# Reshaping a helical minibinder against UPF0297 protein NDGK_01367

The target is UPF0297 protein NDGK_01367, from Bacillota: MADLSNTQFIRVSQPNRVEISDVLEQVYKALKQKGYNPVSQLVGYLMSGDPTYITSYNNARNLIMKVERDEILEELIKHYVDKM

The starting design is a 78-residue minibinder: DPPSLEEEERQIDELKRLLLEILKNPTKENALKFFERLKKASIKIAAFMFYLYVAMMEDGLTAEELKERVEEFRRARQ

In silico complex, binder last:
């Protein structure tokens, strides 16, 4: 039983990448909890590339920086399409 | 590859037209046309136009307000 837990750590303990929908949900909640309009702040980030639009509260700034900006926009669009 | 200035102007013009169509007739079909074109625009134009869509649907922008914001965006790019 080699320590495949460390090799499989990628598979069984913490994901190697963060799911985009989970990131957006967490970032949205953090922004809302800090009193921001979440869409306004996300758009500011998308347009500028400046992550300070996103609160550091609940690690939201670090989370959003793990996703490409075009991936963020596509997920935002998906959420609006799904609500139709 | 960043689009040429002419291509960016075409993206802005087409997205503005699609937003005005949604404002006139807010159907799912018109919104989907807009969203499909958004995905093809540069990220700055797409984010701006997406935010206009949200403002239209949540805050009730008039056609004149929408056009004015688009012109402000064009000027800020120069």
């Amino acid at each position: 039983m080699a320590d495949l837990s460390n090799t499989q750590f990628i598979r069984v303990s913490q994901p190697n990448r963060v799911e985009i929908s989970d990131v957006l949900e967490q970032v949205y909640k953090a922004l809302k909890q800090k009193g921001y309009n979440p869409v306004s702040q996300l758009v500011g980030y998308l347009m500028s590339g400046d992550p300070t639009y996103i609160t550091s509260y609940n690690n939201a700034r670090n989370l959003i920086m793990k996703v490409e900006r075009d991936e963020i926009l596509e997920e935002l669009i998906k959420h609006y399409v799904d609500k139709m | 590859d960043p689009p040429s200035l002419e291509e960016e102007e075409r993206q802005i013009d087409e997205l503005k037209r699609l937003l005005l169509e949604i404002l006139k007739n807010p159907t799912k079909e018109n919104a989907l046309k807009f969203f499909e074109r958004l995905k093809k625009a540069s990220i700055k134009i797409a984010a701006f136009m997406f935010y206009l869509y949200v403002a239209m649907m949540e805050d009730g922008l008039t056609a004149e307000e929408l056009k004015e914001r688009v012109e402000e965006f064009r000027r800020a790019r120069q």

The site is a largely hydrophobic, helical face of the target, with Val39, Val43, Leu46 and Met47 on one side and Leu73, Leu76, Ile77, Tyr80 and Val81 on the other. The binder covers it mostly with its second and third helices.

All structures here are computed, and every outcome is a prediction drawn from the modeled interface rather than a measurement. Each variant is compared with the parent sequence, meaning the best design up to that point. Substitutions are always in the binder.

## Ile43 to valine, Phe48 to glutamate

With valine in place of Ile43 and glutamate in place of Phe48, computed binding goes down sharply. In the parent sequence, Ile43 rests against target Arg69 and Leu73, and Phe48 against target Met47. The variant has no reliable placement on the target. Shortening one hydrophobic side chain and replacing another with a charge could both contribute.

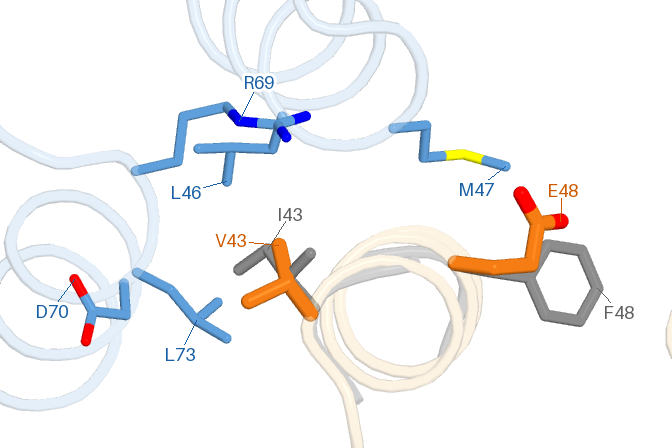
Val43 and Glu48 overlaid on the parent pose near target Met47, Arg69 and Leu73, with old side chains gray, new ones orange and target residues blue. Dashes in these pictures mark polar contacts in a single prediction; some don't hold up in repeat predictions, and the text doesn't count them.

## Ala55 to glutamine, Met57 to leucine

Glutamine in place of Ala55, together with leucine in place of Met57, is predicted to stabilize the complex. Neither original residue, both in the third helix, holds a lasting contact with the target, and neither does Gln55. Leu57, however, settles against target Tyr80. A branched hydrocarbon meeting an aromatic ring is a plausible source of the gain, though the pair is not tested separately. This variant becomes the parent sequence.

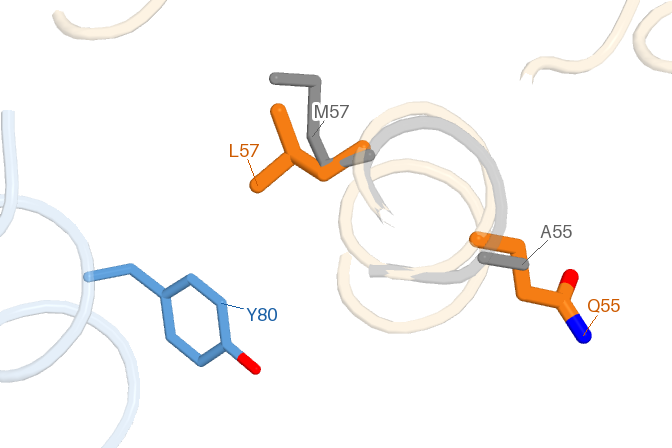
Leu57 and Gln55, shown with target Tyr80.

## Ala46 to lysine, Phe73 to valine

A variant with lysine in place of Ala46 and valine in place of Phe73 scores far below the parent sequence. Lys46 presses on target Leu73, which the alanine only grazes, while Val73 lacks the phenylalanine's contact with target Met47. The binder gains interactions at target Tyr80 but loses some at Leu46, Arg69 and Ile77, suggesting an unhelpful shift in how it sits.

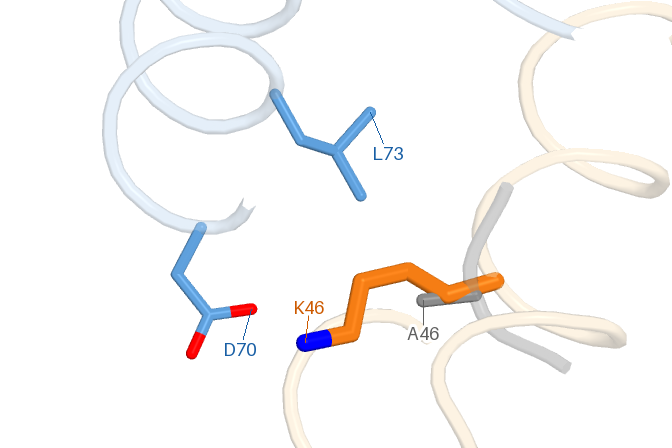
Lys46 beside target Asp70 and Leu73.

## Phe35 to arginine, Leu38 to isoleucine

Placing arginine at Phe35 and isoleucine at Leu38 is computed to be strongly unfavorable. From the second helix, Phe35 covers target Ile77, Val81 and Met84, and Leu38 also meets Ile77. The variant cannot be positioned with confidence. Arginine's charge probably suits this oily patch poorly, and isoleucine's branch near the backbone may also disturb the fit.

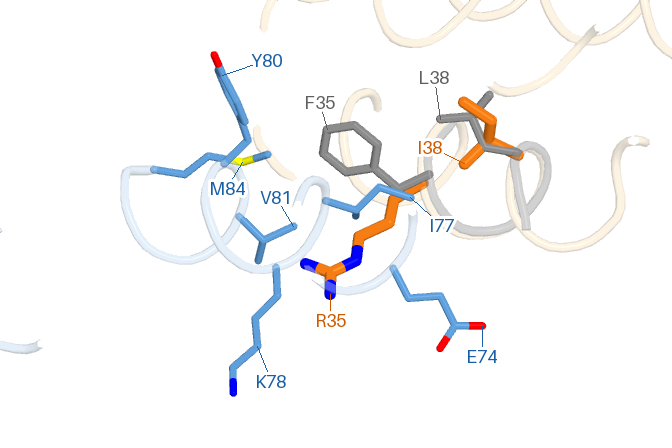
Arg35 and Ile38 overlaid on the parent pose near target Ile77, Val81 and Met84.

## Phe50 to isoleucine, Tyr51 to methionine

Given isoleucine in place of Phe50 and methionine in place of Tyr51, the design is predicted to bind much more weakly. The parent's neighboring rings span the site: Phe50 lies against target Leu73, Leu76, Ile77 and Tyr80, and Tyr51 against target Val39, Ser40 and Val43. No dependable binding arrangement emerges without them. Both replacements are hydrophobic, so size and shape seem to matter too.

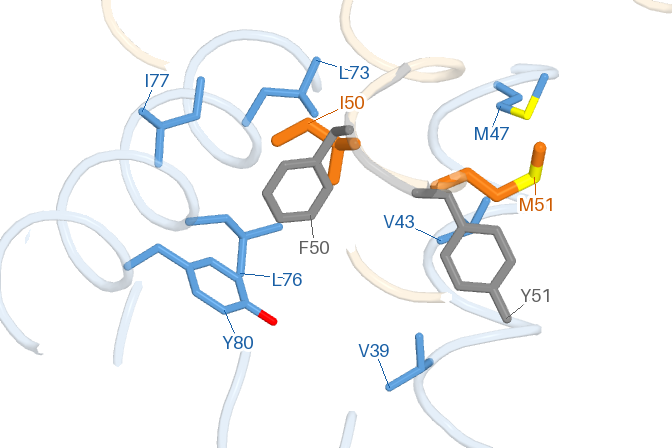
Ile50 and Met51 with target Val39, Val43, Leu73, Leu76, Ile77 and Tyr80.

## Asp1 to glycine, Val54 to proline

Glycine in place of Asp1 and proline in place of Val54 are predicted to destabilize the complex considerably. Position 1 makes no lasting target contact with either residue. Val54 touches target Val39 and Tyr80, whereas Pro54 keeps only Tyr80. Binder Leu57 also leaves that ring as Tyr53 moves onto it. Proline lacks the backbone NH needed for helical hydrogen bonding, so it may distort the third helix.

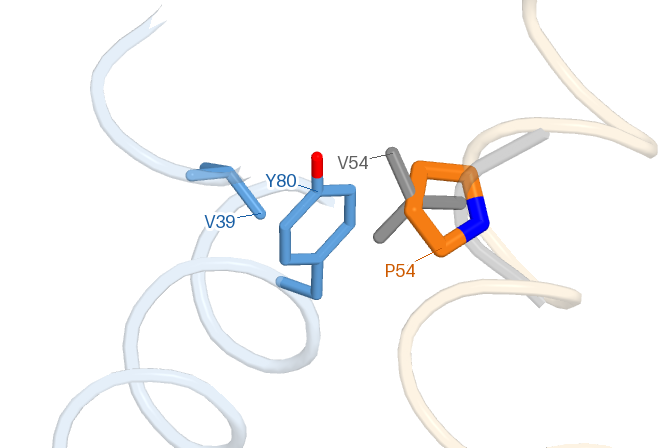
Pro54 with target Val39 and Tyr80.

## Ala47 to tryptophan, Leu57 to phenylalanine

Computed binding drops steeply with tryptophan in place of Ala47 and phenylalanine in place of Leu57. The parent's Ala47 sits against target Leu46, and Leu57 against target Tyr80. The variant's placement is uncertain, but crowding is a reasonable guess: where a methyl group already reaches the target, there may be little room for an indole.

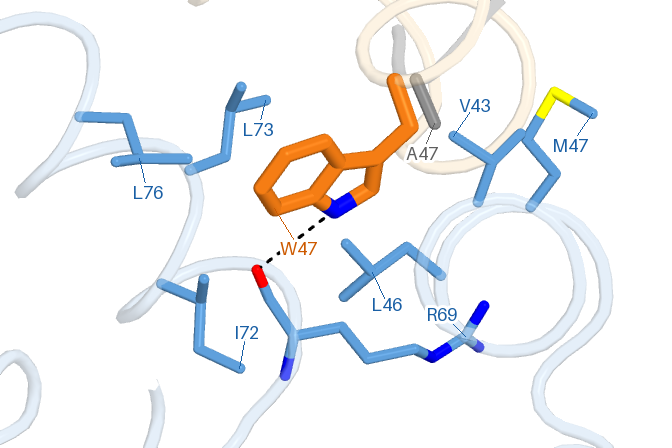
Trp47 among target Val43, Leu46, Met47, Leu73 and Leu76.

## Ala46 to tyrosine, Val54 to arginine

Tyrosine in place of Ala46, paired with arginine in place of Val54, scores well below the parent sequence. Ala46 originally just brushes target Leu73, and Val54 nestles against target Val39 and Tyr80. The model finds no convincing way to seat the variant. Either the added ring or a long, charged side chain on a nonpolar patch could be responsible.

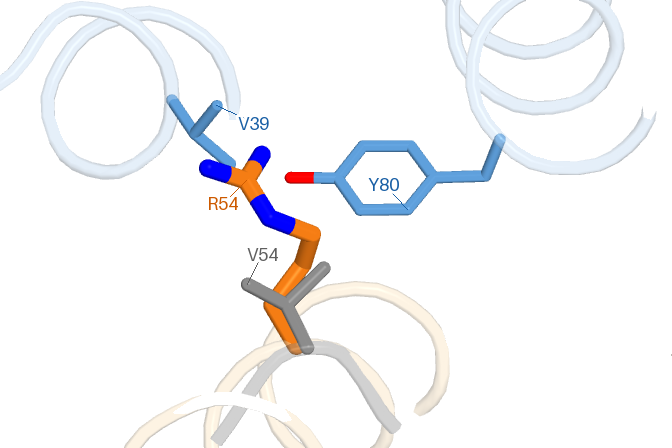
Arg54 overlaid on the parent pose beside target Val39 and Tyr80.

## Tyr51 to phenylalanine, Glu58 to glycine

Combining phenylalanine in place of Tyr51 with glycine in place of Glu58 is computed to be highly unfavorable. Phe51 retains the tyrosine's contacts with target Ser40 and Val43 but misses Val39. Gly58 gives up the glutamate's light touch on target Tyr80. These changes look small for so large a drop, and glycine's tendency to loosen helices may play a part.

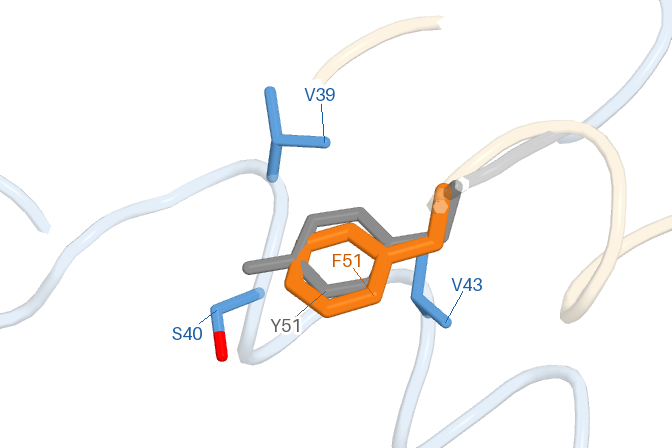
Phe51 facing target Val39, Ser40 and Val43.

## Ala47 to isoleucine, Tyr51 to asparagine

The variant carrying isoleucine in place of Ala47 and asparagine in place of Tyr51 is predicted to bind far more weakly. Its position on the target is unresolved. Isoleucine adds bulk where alanine already meets target Leu46, while small, polar asparagine is unlikely to cover target Val39, Ser40 and Val43 as the ring does.

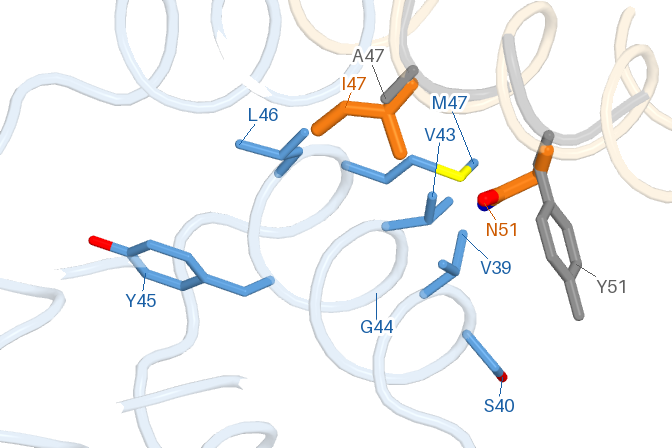
Asn51 and Ile47 overlaid on the parent pose near target Val39, Ser40, Val43 and Leu46.

## Lys44 to valine, Tyr51 to phenylalanine

With valine in place of Lys44 and phenylalanine in place of Tyr51, computed binding is essentially unchanged. Val44 meets target Met47 as the lysine does, and Phe51 preserves the contacts with target Val39, Ser40 and Val43. The tyrosine hydroxyl thus appears dispensable, which points toward Gly58 as the trouble in the earlier pairing. The parent sequence stays.

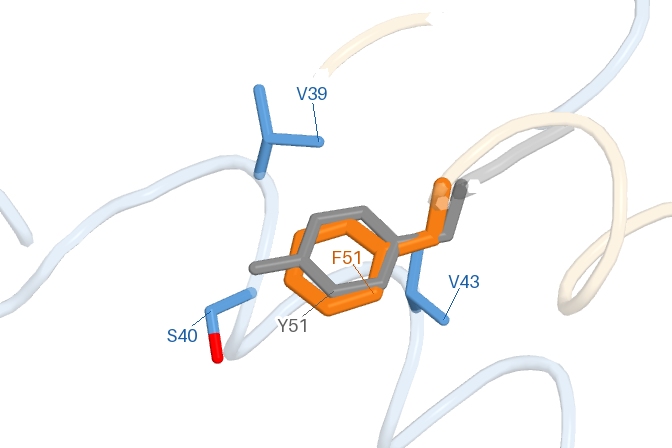
Phe51 alongside target Val39, Ser40 and Val43.

## Lys28 to tyrosine, Phe48 to tryptophan

Tyrosine in place of Lys28 and tryptophan in place of Phe48 are predicted to destabilize the complex severely. Each original residue leans on a target methionine, Lys28 on Met84 and Phe48 on Met47. Aromatic rings often pair well with methionine, yet this variant has no trustworthy bound arrangement, and the contacts do not reveal why.

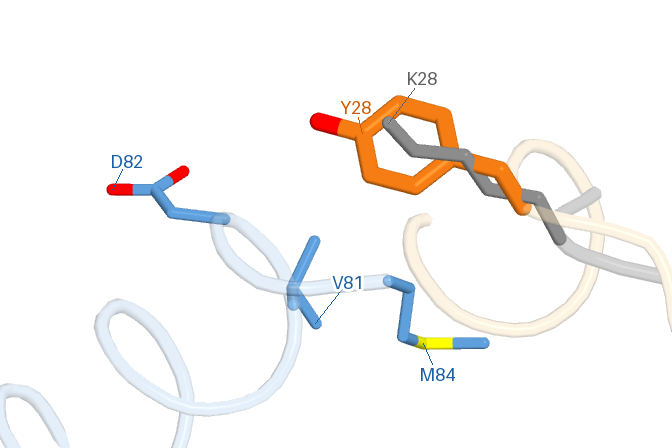
Tyr28 with target Val81, Asp82 and Met84.

## Phe50 to leucine, Tyr51 to phenylalanine

Computed binding goes down with leucine in place of Phe50 and phenylalanine in place of Tyr51. Leu50 holds on to target Leu76 but lets go of Leu73, Ile77 and Tyr80, and Phe51 misses target Val39. Binder Phe35 and Ala46 pick up Tyr80 and Leu73, respectively, apparently without making up the difference. Since Phe51 is tolerated in another pairing, the smaller side chain at 50 is the likelier cause.

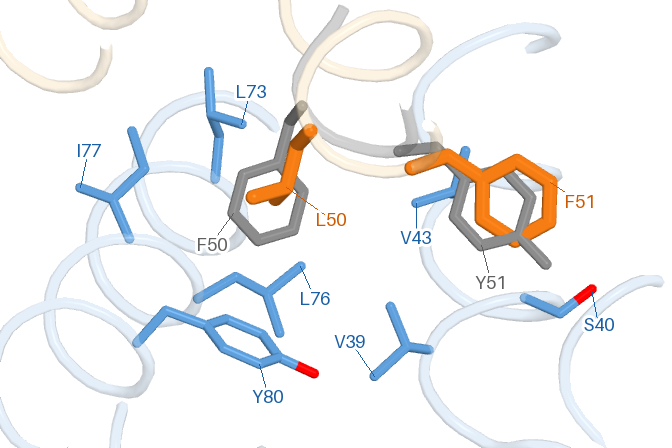
Leu50 and Phe51 with target Val39, Val43, Leu73, Leu76, Ile77 and Tyr80.

## Phe35 to leucine, Leu38 to alanine

A design with leucine in place of Phe35 and alanine in place of Leu38 is predicted to bind more tightly. Leu35 keeps target Ile77 and trades Val81 and Met84 for Lys78, while Ala38 only skims Ile77. Nearby, binder Ala31 reaches target Val81, Phe34 reaches Ile77, and Lys39 moves from Ile77 to Glu74, whose charge complements its own. Binder Lys28 and Phe73 slip off target Met84 and Met47.

Together, the smaller side chains may let the second helix settle more comfortably against the target. Both are carried forward in the new parent sequence.

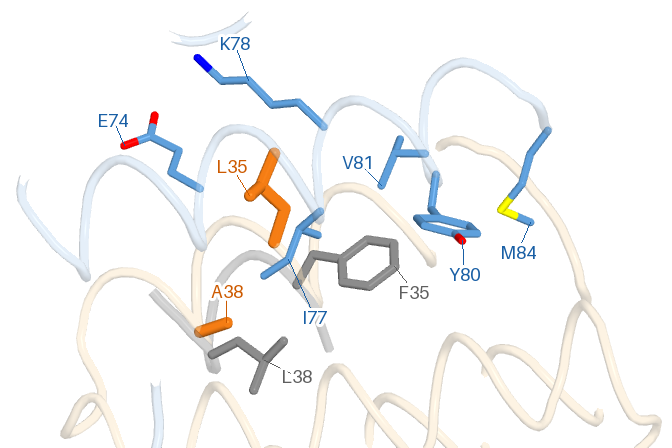
Leu35 and Ala38 with target Glu74, Ile77, Lys78, Val81 and Met84.

## Phe50 to isoleucine, Phe73 to valine

Isoleucine in place of Phe50 with valine in place of Phe73 scores far below the updated parent sequence. Phe50 now touches target Val43 as well as Leu73, Leu76, Ile77 and Tyr80, and Ile50 retains only Ile77. Val73 loses a faint contact with target Met47, and the second helix loses its hold on target Glu74 and Lys78. Isoleucine seems unable to fill the ring's space, though Val73 may share the blame.

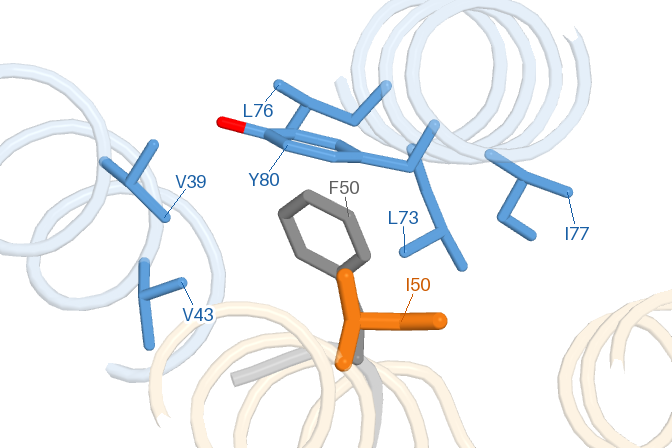
Ile50 amid target Val43, Leu73, Leu76, Ile77 and Tyr80.

## Tyr53 to phenylalanine, Met56 to isoleucine

Phenylalanine in place of Tyr53 and isoleucine in place of Met56 are computed to be roughly neutral. Tyr53 lies against target Tyr80 and Val81. Phe53 keeps Tyr80, and binder Lys28 picks up Val81. Position 56 has no persistent target contact in either design. Preserving the ring appears sufficient here, and the parent sequence is retained.

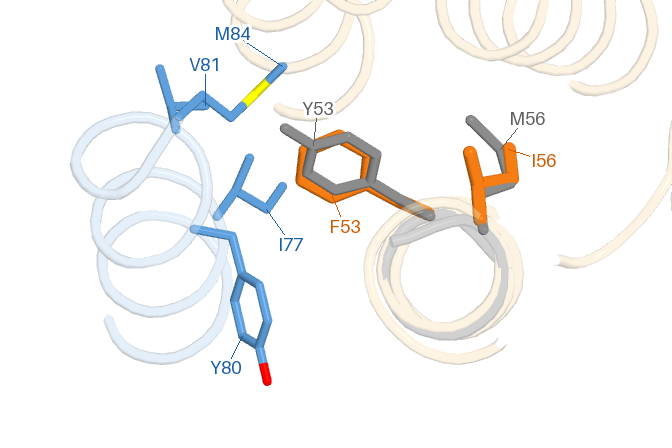
Phe53 and Ile56, shown with target Ile77, Tyr80, Val81 and Met84.

## Leu35 to tyrosine, Ile43 to histidine

With tyrosine in place of Leu35 and histidine in place of Ile43, the design is predicted to bind much more weakly. Tyr35 adds target Glu74 to the leucine's contacts with Ile77 and Lys78. His43 leaves target Arg69 and Leu73 for Asp70, while binder Ala46 meets Leu73. The polar imidazole may be a poor stand-in for isoleucine, or the larger ring at 35 may undo the helix's improved fit.

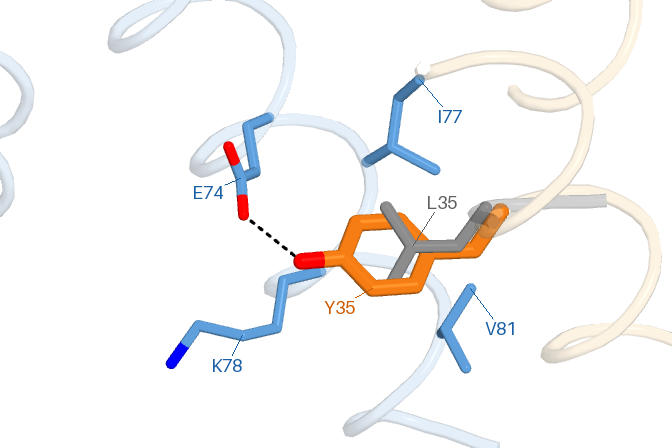
Tyr35 beside target Glu74, Ile77, Lys78 and Val81.

## Lys44 to glutamine, Phe50 to leucine

Computed binding falls a long way with glutamine in place of Lys44 and leucine in place of Phe50. Gln44 stays against target Met47 and adds a hydrogen bond to its backbone. Leu50 keeps target Leu76 and Ile77 but loses Val43, Leu73 and Tyr80. Neighbors rearrange, with binder Ile43 moving from target Leu73 to Leu46. The new bond probably cannot offset the thinner packing in the middle of the site.

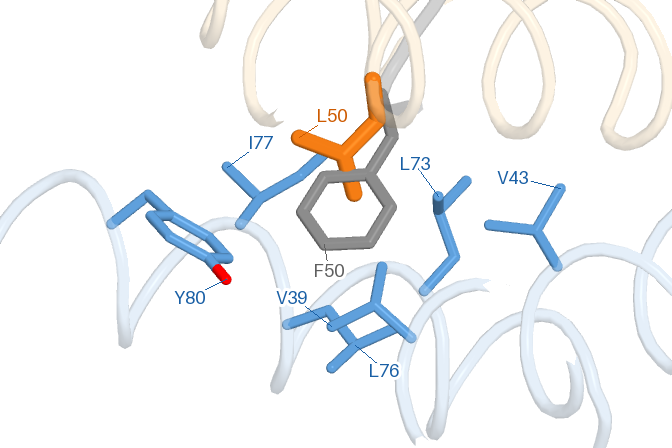
Leu50 with target Val43, Leu73, Leu76, Ile77 and Tyr80.

## Ile43 to tyrosine, Lys44 to methionine

Tyrosine in place of Ile43 and methionine in place of Lys44 are computed to be very unfavorable. Tyr43 keeps target Arg69 and Leu73, adds Asp70 and Leu46, and hydrogen-bonds to the Leu46 backbone. Met44 still meets target Met47. Elsewhere, binder Lys39 loses its salt bridge to target Glu74, Ala47 loses target Leu46, and Phe50 loses target Val43. The ring may gain its contacts by pushing its neighbors out of position.

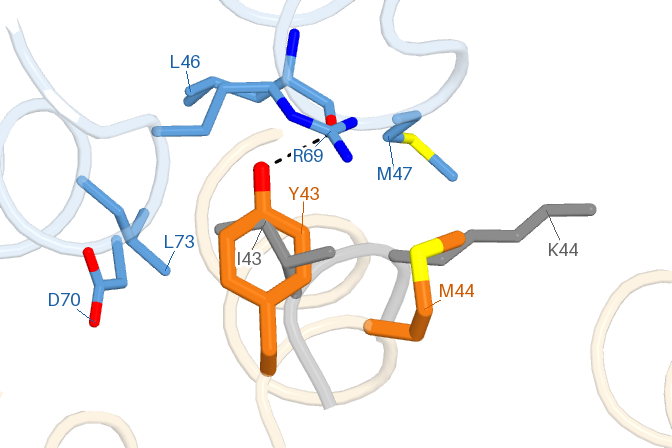
Tyr43 and Met44 with target Leu46, Met47, Arg69, Asp70 and Leu73.

## The resulting design

The best design overall carries leucine in place of Phe35, alanine in place of Leu38, glutamine in place of Ala55 and leucine in place of Met57. It scores far above the starting design, and its interface is modeled with confidence.

Its sequence is: DPPSLEEEERQIDELKRLLLEILKNPTKENALKFLERAKKASIKIAAFMFYLYVQMLEDGLTAEELKERVEEFRRARQ

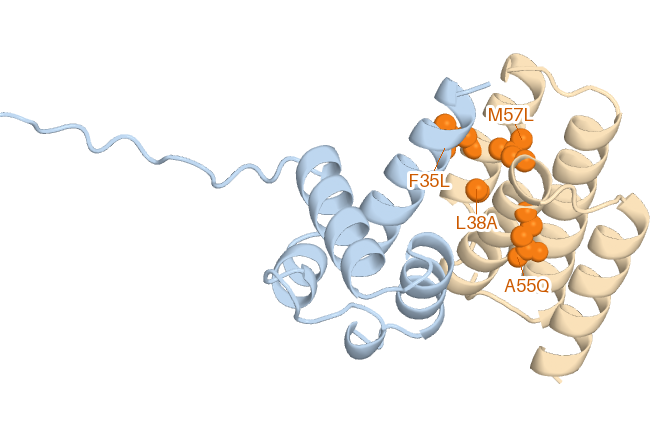
The final complex, with the target pale blue, the binder pale orange and side chains that differ from the start as orange spheres.

## What this target wants from a binder

The predictions favor a closely fitted hydrophobic surface, although paired substitutions make each position's role an inference. At its center is phenylalanine at binder position 50, covering target Val43, Leu73, Leu76, Ile77 and Tyr80. Every variant with leucine or isoleucine there scores below its parent. Position 51 suits a ring, tyrosine or phenylalanine, over target Val39, Ser40 and Val43.

Around that center, the models favor binder Ile43 against target Arg69 and Leu73, small alanines at 46 and 47, and Phe48 on target Met47. Target Tyr80 is best surrounded by a ring at 53, Val54, Leu57 and a hydrogen-bonding Glu58. On the second helix, the preferred combination is modestly sized Leu35 and Ala38 near target Ile77, with Lys39 forming a salt bridge to target Glu74.

The computed results argue against charges on nonpolar patches, added bulk at 43, 46 or 47, and proline or glycine within the third helix. They also discourage pursuing an extra hydrogen bond at the expense of the surrounding packing.